Q: A methionine sits on a loop near the end of the target, a bacterial transcription regulator with a helix-turn-helix domain. How does the starting antibody Fv meet it?

The target sequence is MQSFNLNQTITAWSSIAENVFVPHTEEEYERLVEILDCLIDQVGEDETHPLASLMEVIGLLIENYETEHIPELEAMPSASR

The starting Fv is VH: QVQLQESGPGLVKPSETLSLTCTVSGFLSKYIGFHWVRQAPGKGLEWLGVINLEGNTAYNTPFTSRLTISVDTSKNQFSLKLSSVTAADTAVYYCARTLRLSLYHWGQGTLVTVSS VL: EIVLTQSPDFQSVTPKEKVTITCRASQSVSSYLHWYQQKPDQSPKLLIKHASTLASGIPSRFSGSGSGTDFTLTINSLEAEDAATYYCQQYNSYPWTFGQGTKLEIK

In silico complex, binder last:
Amino acid sequence: MQSFNLNQTITAWSSIAENVFVPHTEEEYERLVEILDCLIDQVGEDETHPLASLMEVIGLLIENYETEHIPELEAMPSASR
Amino acid sequence: QVQLQESGPGLVKPSETLSLTCTVSGFLSKYIGFHWVRQAPGKGLEWLGVINLEGNTAYNTPFTSRLTISVDTSKNQFSLKLSSVTAADTAVYYCARTLRLSLYHWGQGTLVTVSS
Amino acid sequence: EIVLTQSPDFQSVTPKEKVTITCRASQSVSSYLHWYQQKPDQSPKLLIKHASTLASGIPSRFSGSGSGTDFTLTINSLEAEDAATYYCQQYNSYPWTFGQGTKLEIK
């Protein structure tokens, strides 16, 4: 187990922030959807893929935006646990 | 690359049940919806319904009493059953996959003819 | 359900010309409208998403505009490969619906 290192985290974040962010506009939302599409195509059928967790993070950001900004669309439940 | 392939009988008799299967080569995900869309010869596209990975569905209103869409995650397949068919159900049937709300990936379609 | 009406139903066009296709919704769909291209004997292909965003891999000669009830697909310099039927589709609410289609033919 590694303890949290703020300085290292700040450095790493600047490297990924272009593609992992909270969307605030339709354009940003659509960009995350395109990133998700790429991740699905790269990860394929491999649930153990190193990018599988990133795909889940991107999916959660997309779902949060949809809930707040597209409420009229009664989309199917994304997870019916 | 994601591929979808429809399979099933090309000829179905009136009053019987039309049964199709779509096999998906790509990874299943909760972010993906699986749709059936049909196109009668020389006509436009008609949305039939959608299913998610958890088995929840939405159907087009005229079909709610005759249409069942199901998913089998162990086989990477989803299926369509349309009961009590008539000649009006003759069409090319497409399976399609959304990423979120966009139908990016379509099967090549399979013609089903309803005839005696 | 939301009815989408396209205009024109058919158009015969010369290569290099600009083509405009319209889609009118029976009630507002905000910007939740897609455009698809379907070539003869092929599956539909997503062309424009969310009224105006080009789908991945789509040439820049295609563009979409509009919101609410009135939408437009534009092809700015038609190529022979653009001979196809074009459909608008709303995803504002279930059931999803398509326009009746606009067939483009090349002279």

A: Numbering sequentially along each chain, that is the target's M76, which lies against heavy-chain V50 and N52. Much of the remaining site is helical, mixing acidic and hydrophobic side chains. All structures and binding effects here are computed predictions, not laboratory measurements.

Q: What do heavy-chain G26R and L101F do?

A: Predicted binding is about the same, so neither is kept. R26 hydrogen-bonds to the target's backbone at D41 and Q42, where glycine has no steady contact, and F101 meets target L73 as leucine does. Light-chain Y32 loses its backbone hydrogen bond to target H69, possibly offsetting the gains.

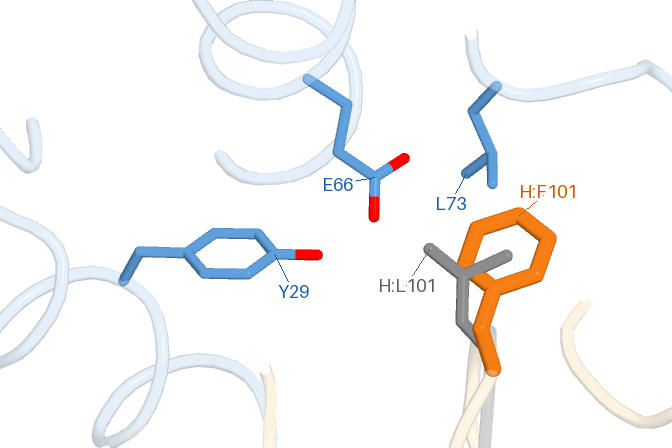
Heavy-chain L101F is shown with the old side chain gray, the new one orange, and target Y29, E66 and L73 blue. The close-ups each come from a single predicted structure, whose polar contacts are dashed; the text counts only contacts that most of the models share.

Q: What about heavy-chain N52G, E54D and L101I?

A: This design is predicted to bind better and becomes the best design so far. G52 gives up asparagine's contact with target M76 and hydrogen bond to the P77 backbone. The shorter D54 leaves target A79, while I101 stays against target L73. These mostly lost contacts don't explain the gain.

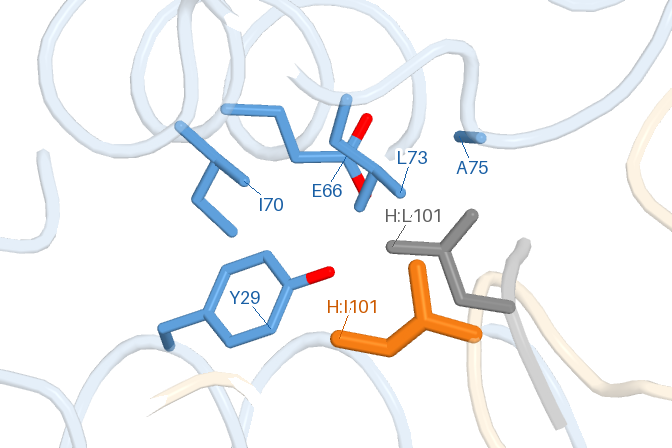
Heavy-chain L101I appears with target Y29, I70 and L73.

Q: And light-chain Y94W?

A: It comes out level in the prediction and is set aside. The larger ring rests on target M76, which tyrosine only grazes, without evident benefit.

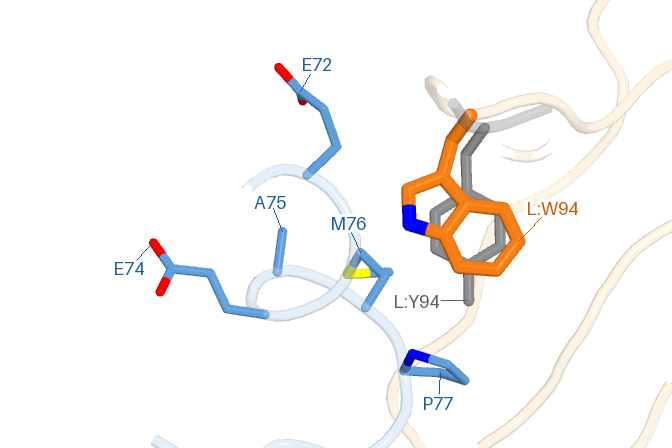
Light-chain Y94W is drawn beside target M76 and P77.

Q: How do heavy-chain S29H and Y104R fare?

A: They come out behind in the prediction and are dropped. Beforehand, S29 lies against target I40 and Y104 skims target E30. The variant cannot be placed reliably, so contacts can't say which change is responsible.

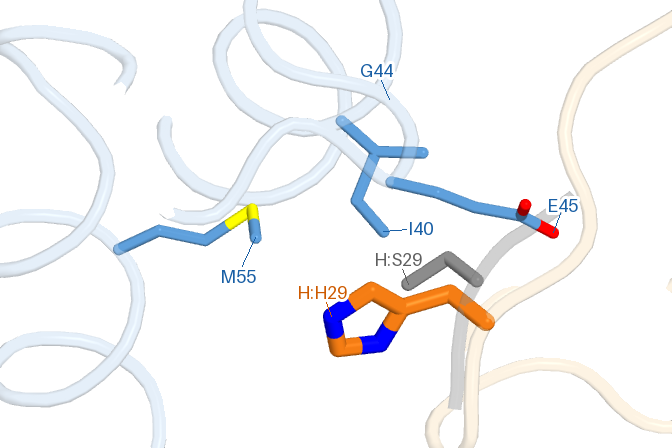
Heavy-chain S29H is shown near target I40, G44 and E45.

Q: What happens with heavy-chain I32Y, in CDR-H1?

A: The design is expected to be a stronger binder, and Y32 carries forward. Like isoleucine, it contacts target I40, which its broad ring may cover better. Heavy-chain F27 also trades target D41 for E45, and heavy-chain R97 loses its salt bridge to target D37.

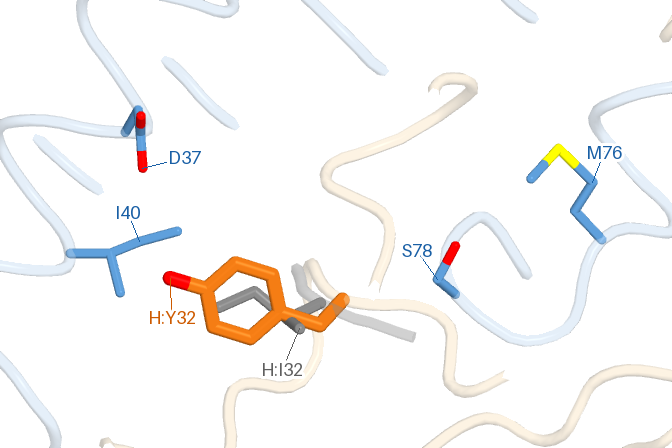
Heavy-chain I32Y appears with target D37 and I40.

Q: What about heavy-chain Y31N with I101D?

A: The pair is predicted to bind far worse and is discarded. In the best design so far, Y31 nestles among target L36, I40, M55 and G59 and hydrogen-bonds to E56, while I101 meets target L73 and M76. No dependable structure emerges for the variant, but small polar or charged side chains probably suit those hydrophobic surfaces poorly.

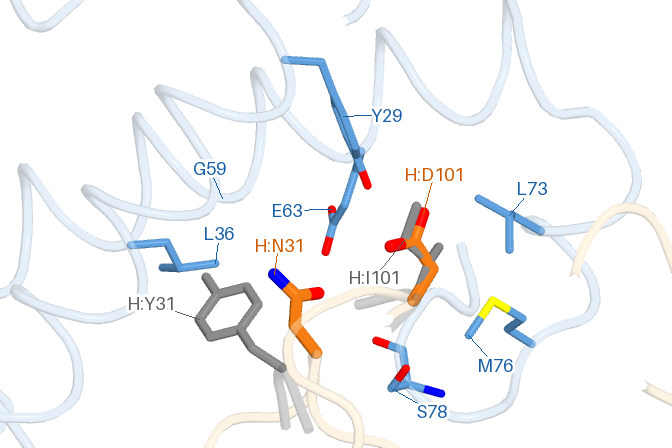
Heavy-chain Y31N and I101D are laid onto the earlier design's pose, near target L36, G59, L73 and M76.

Q: And heavy-chain Y31K and Y32N with light-chain Y94V?

A: This design falls far behind in the prediction, with no trustworthy placement, and is dropped. It strips away the heavy-chain rings around target I40 and the light-chain ring now on target M76. Lost aromatic packing is a plausible cause, though no change is isolated.

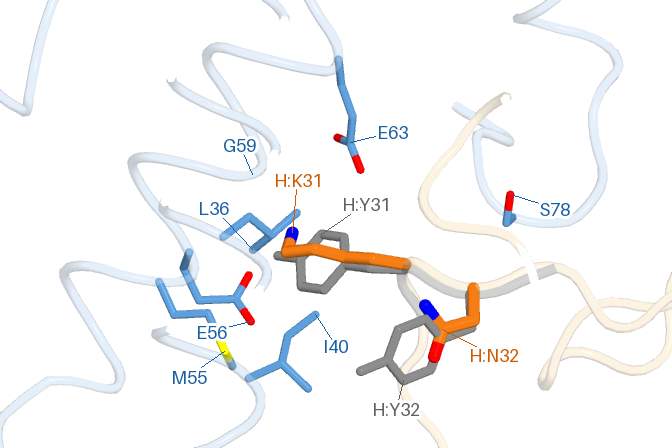
Heavy-chain Y31K and Y32N are overlaid on the earlier design's pose, with target L36, I40, M55 and E56.

Q: What does heavy-chain V50L do?

A: Expected binding hardly moves, so valine stays. V50 touches target P77, whereas leucine finds no lasting partner, suggesting that this contact matters little.

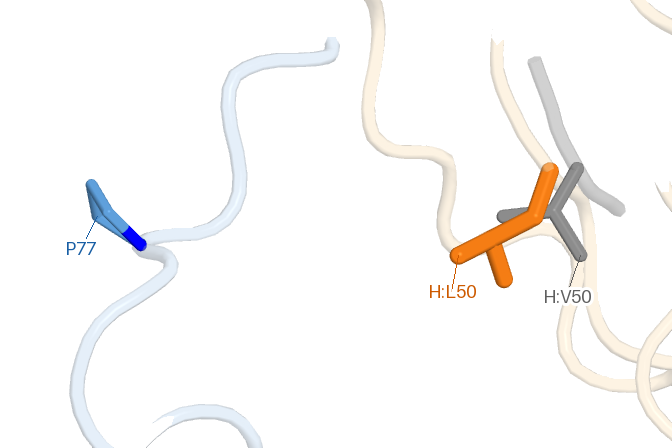
Heavy-chain V50L is drawn with target P77.

Q: How about heavy-chain Y31N with light-chain Y94R?

A: A weaker binder is expected, and neither change stays. N31 still reaches target L36 and I40 but loses M55, G59 and the E56 hydrogen bond. Heavy-chain K30 loses its salt bridge to that glutamate too. R94 exchanges target M76 for a backbone hydrogen bond at A75. New polar contacts, including some to target D37, apparently cannot replace what the rings provide.

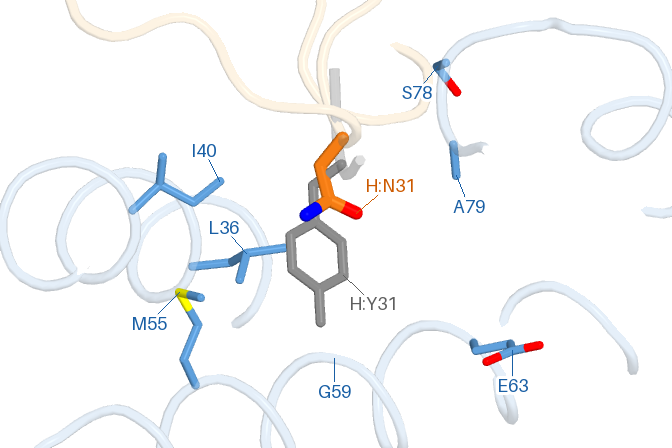
Heavy-chain Y31N appears with target L36, I40, M55 and G59.

Q: What of light-chain Y32F and Y94W?

A: The prediction is about even, so neither is adopted. Lacking the hydroxyl, F32 loses the hydrogen bond to the target's H69 backbone but lies against H69 and I70. W94 spans target L73 as well as M76, perhaps compensating.

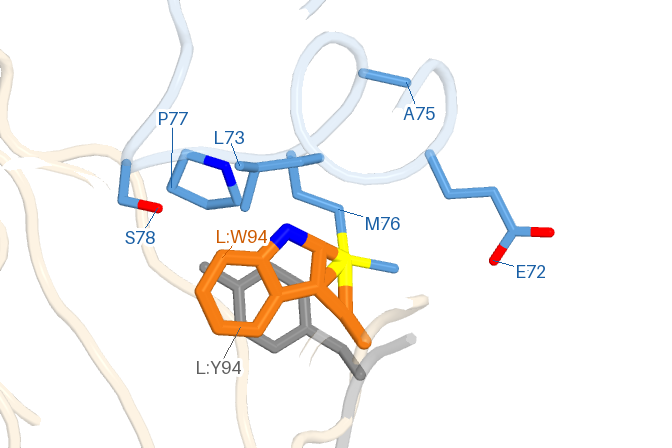
Light-chain Y94W is shown with target L73, M76 and P77.

Q: And heavy-chain Y104R with light-chain Y94W?

A: Together they come out ahead in the prediction, and both carry forward. Where Y104 has no steady partner, R104 forms a salt bridge with target E34. W94 keeps target M76 and adds packing and a backbone hydrogen bond at L73. Since Y94W brings no gain in earlier designs, positive charge facing the acidic helix may be the difference, though the changes could cooperate. It also suggests that arginine alone doesn't explain the setback alongside heavy-chain S29H.

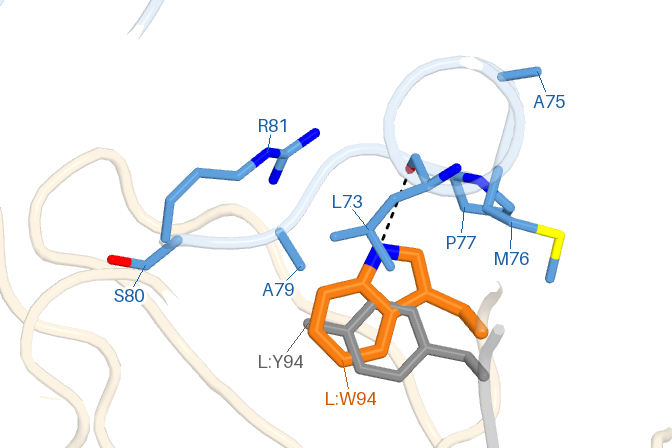
Light-chain Y94W is drawn near target L73, A75 and M76.

Q: What does heavy-chain A58Y do?

A: It leaves predicted binding much the same and isn't kept. Despite its size, tyrosine only brushes target P77, as alanine does.

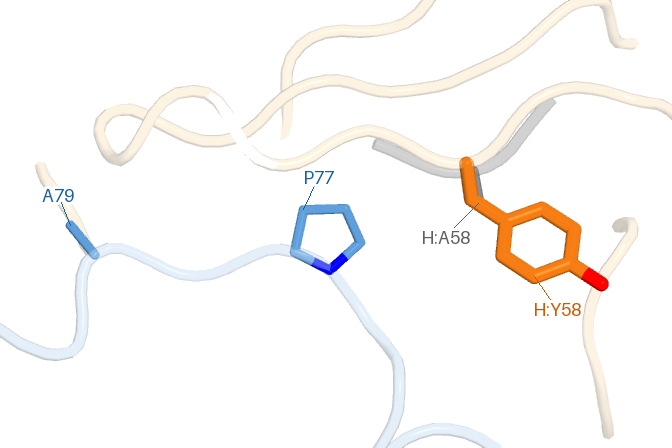
Heavy-chain A58Y appears beside target P77 and A79.

Q: And heavy-chain L28F?

A: The prediction is essentially a tie, so leucine stays. Neither side chain makes steady contact with the target from this CDR-H1 position.

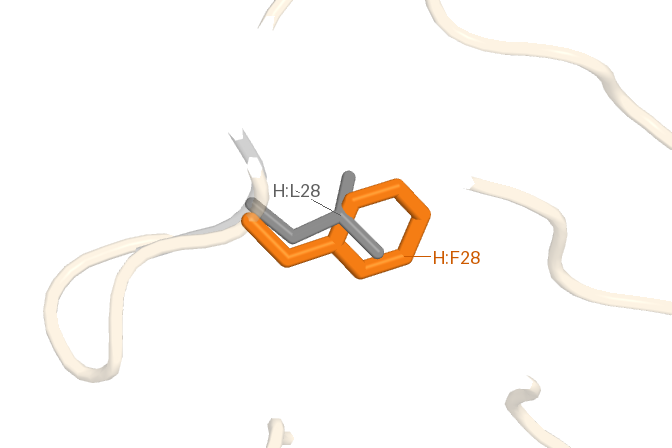
Heavy-chain L28F is shown with no target residue close enough to draw.

Q: How do heavy-chain A58D and light-chain N92S fare?

A: They are predicted to bind about as well as the best design so far, which stands. D58 gains a salt bridge to target R81 and firmer contact with P77, while the shorter S92 loses asparagine's hydrogen bond to target E72. The effects may cancel.

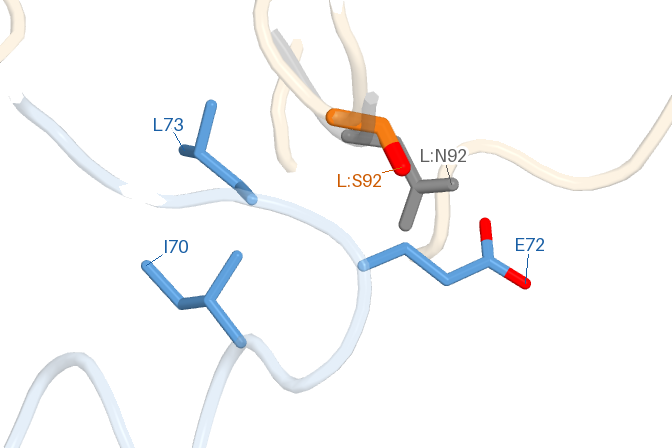
Light-chain N92S is drawn with target I70, E72 and L73.

Q: What about heavy-chain I101F?

A: It is predicted to bind worse, so isoleucine remains. I101 now sits against target Y29, whereas phenylalanine meets target E66 and I70 instead. The compact, branched side chain seems to fit better here, although phenylalanine shows no clear cost when replacing leucine alongside heavy-chain G26R.

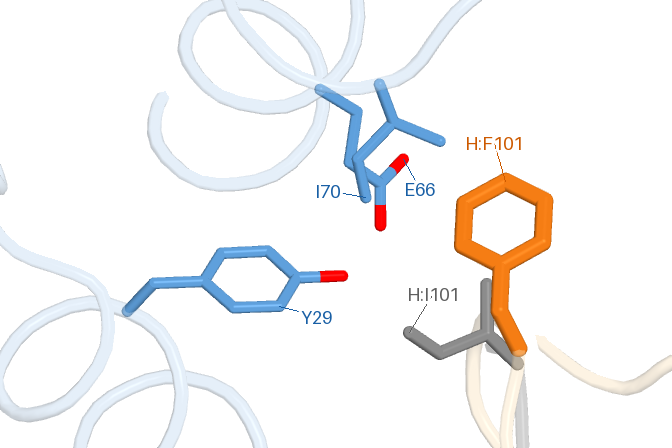
Heavy-chain I101F appears with target Y29, E66 and I70.

Q: And light-chain N92K?

A: No real difference in binding is predicted, and asparagine stays. Its hydrogen bond to target E72 becomes a salt bridge, whose attraction may only repay the cost of pulling the charges from water.

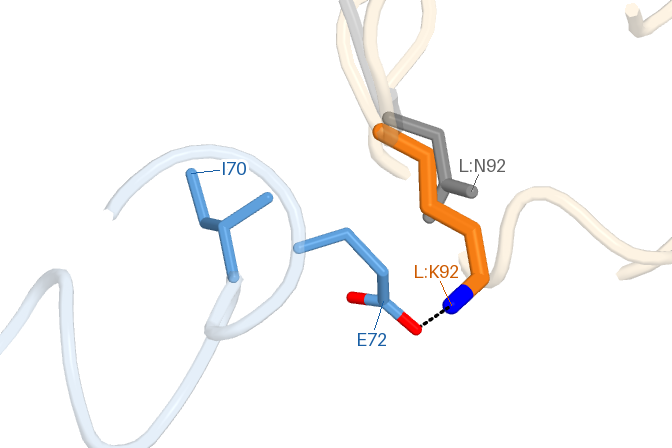
Light-chain N92K is shown beside target I70 and E72.

Q: What happens with heavy-chain G33E and I101F?

A: This design is expected to be a weaker binder and is dropped. G33 grazes target S80, but glutamate finds no stable partner. F101 again leaves target Y29, this time for E66 and L73. The antibody shifts, losing light-chain contacts with target H69 and I70. As I101F alone is unfavorable, the glutamate's share is unclear.

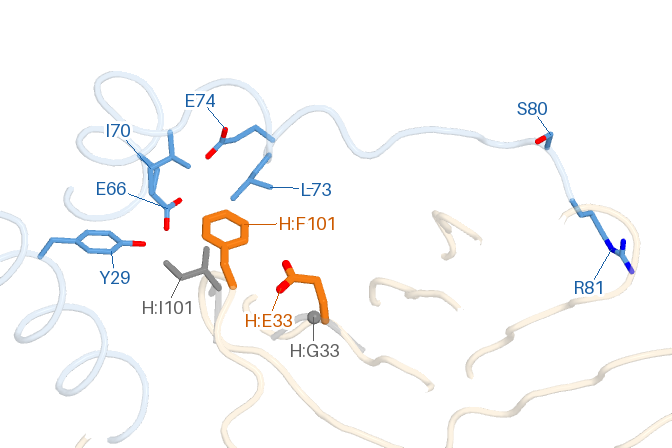
Heavy-chain I101F and G33E are drawn with target Y29, E66, L73 and S80.

Q: How about heavy-chain L28F with L103I?

A: The pair is predicted to bind better, and both are kept. F28 only skims target E45, and residue 103 has no steady target contact before or after. Elsewhere, heavy-chain R100 gains contact with target L36, and light-chain K49 a salt bridge to target E34. Because L28F alone is neutral, L103I may help by adjusting CDR-H3, alone or with F28, but direct contacts don't explain it.

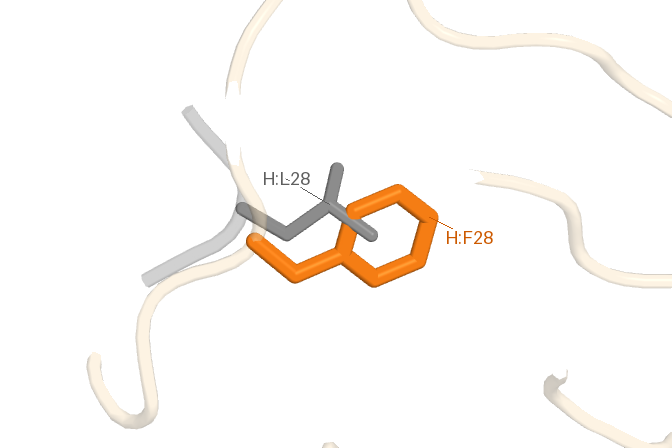
Heavy-chain L28F appears without any target residue near enough to draw.

Q: Which design is best overall?

A: The one carrying heavy-chain L28F, I32Y, N52G, E54D, L101I, L103I and Y104R with light-chain Y94W. It is predicted to bind far better than the start, with moderate confidence in the modelled interface.

Its sequence is VH: QVQLQESGPGLVKPSETLSLTCTVSGFFSKYYGFHWVRQAPGKGLEWLGVIGLDGNTAYNTPFTSRLTISVDTSKNQFSLKLSSVTAADTAVYYCARTLRISIRHWGQGTLVTVSS VL: EIVLTQSPDFQSVTPKEKVTITCRASQSVSSYLHWYQQKPDQSPKLLIKHASTLASGIPSRFSGSGSGTDFTLTINSLEAEDAATYYCQQYNSWPWTFGQGTKLEIK

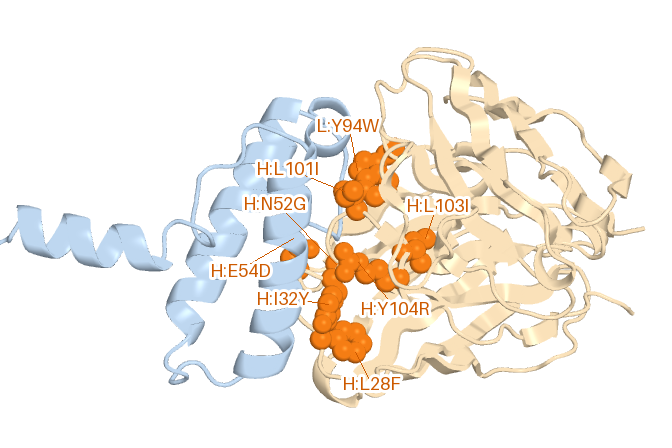
The whole final complex shows the target in pale blue, the binder in pale orange, and side chains that differ from the start as orange spheres.

Q: So what does this target want from a binder?

A: The predictions favor aromatic rings at heavy-chain 27, 31 and 32 around target I40, with Y31 also reaching target L36, M55, E56 and G59. They favor aliphatic side chains in CDR-H3, with heavy-chain L99 on target V33 and heavy-chain I101 on target Y29. Light-chain Y32 and Y91 cover target I70, and light-chain W94 and W96 cover target L73, with W94 extending to target M76.

Around these patches, positive charges meet the target's acids: heavy-chain K30 pairs with E56, heavy-chain R100 with E66, heavy-chain R104 with E34 and D37, and light-chain K49 with E30 and E34.

The predictions disfavor phenylalanine in place of heavy-chain I101, and the combinations that put asparagine or lysine at heavy-chain 31 or aspartate at 101. Designs that add salt bridges to the target's E72 or R81 show no predicted gain.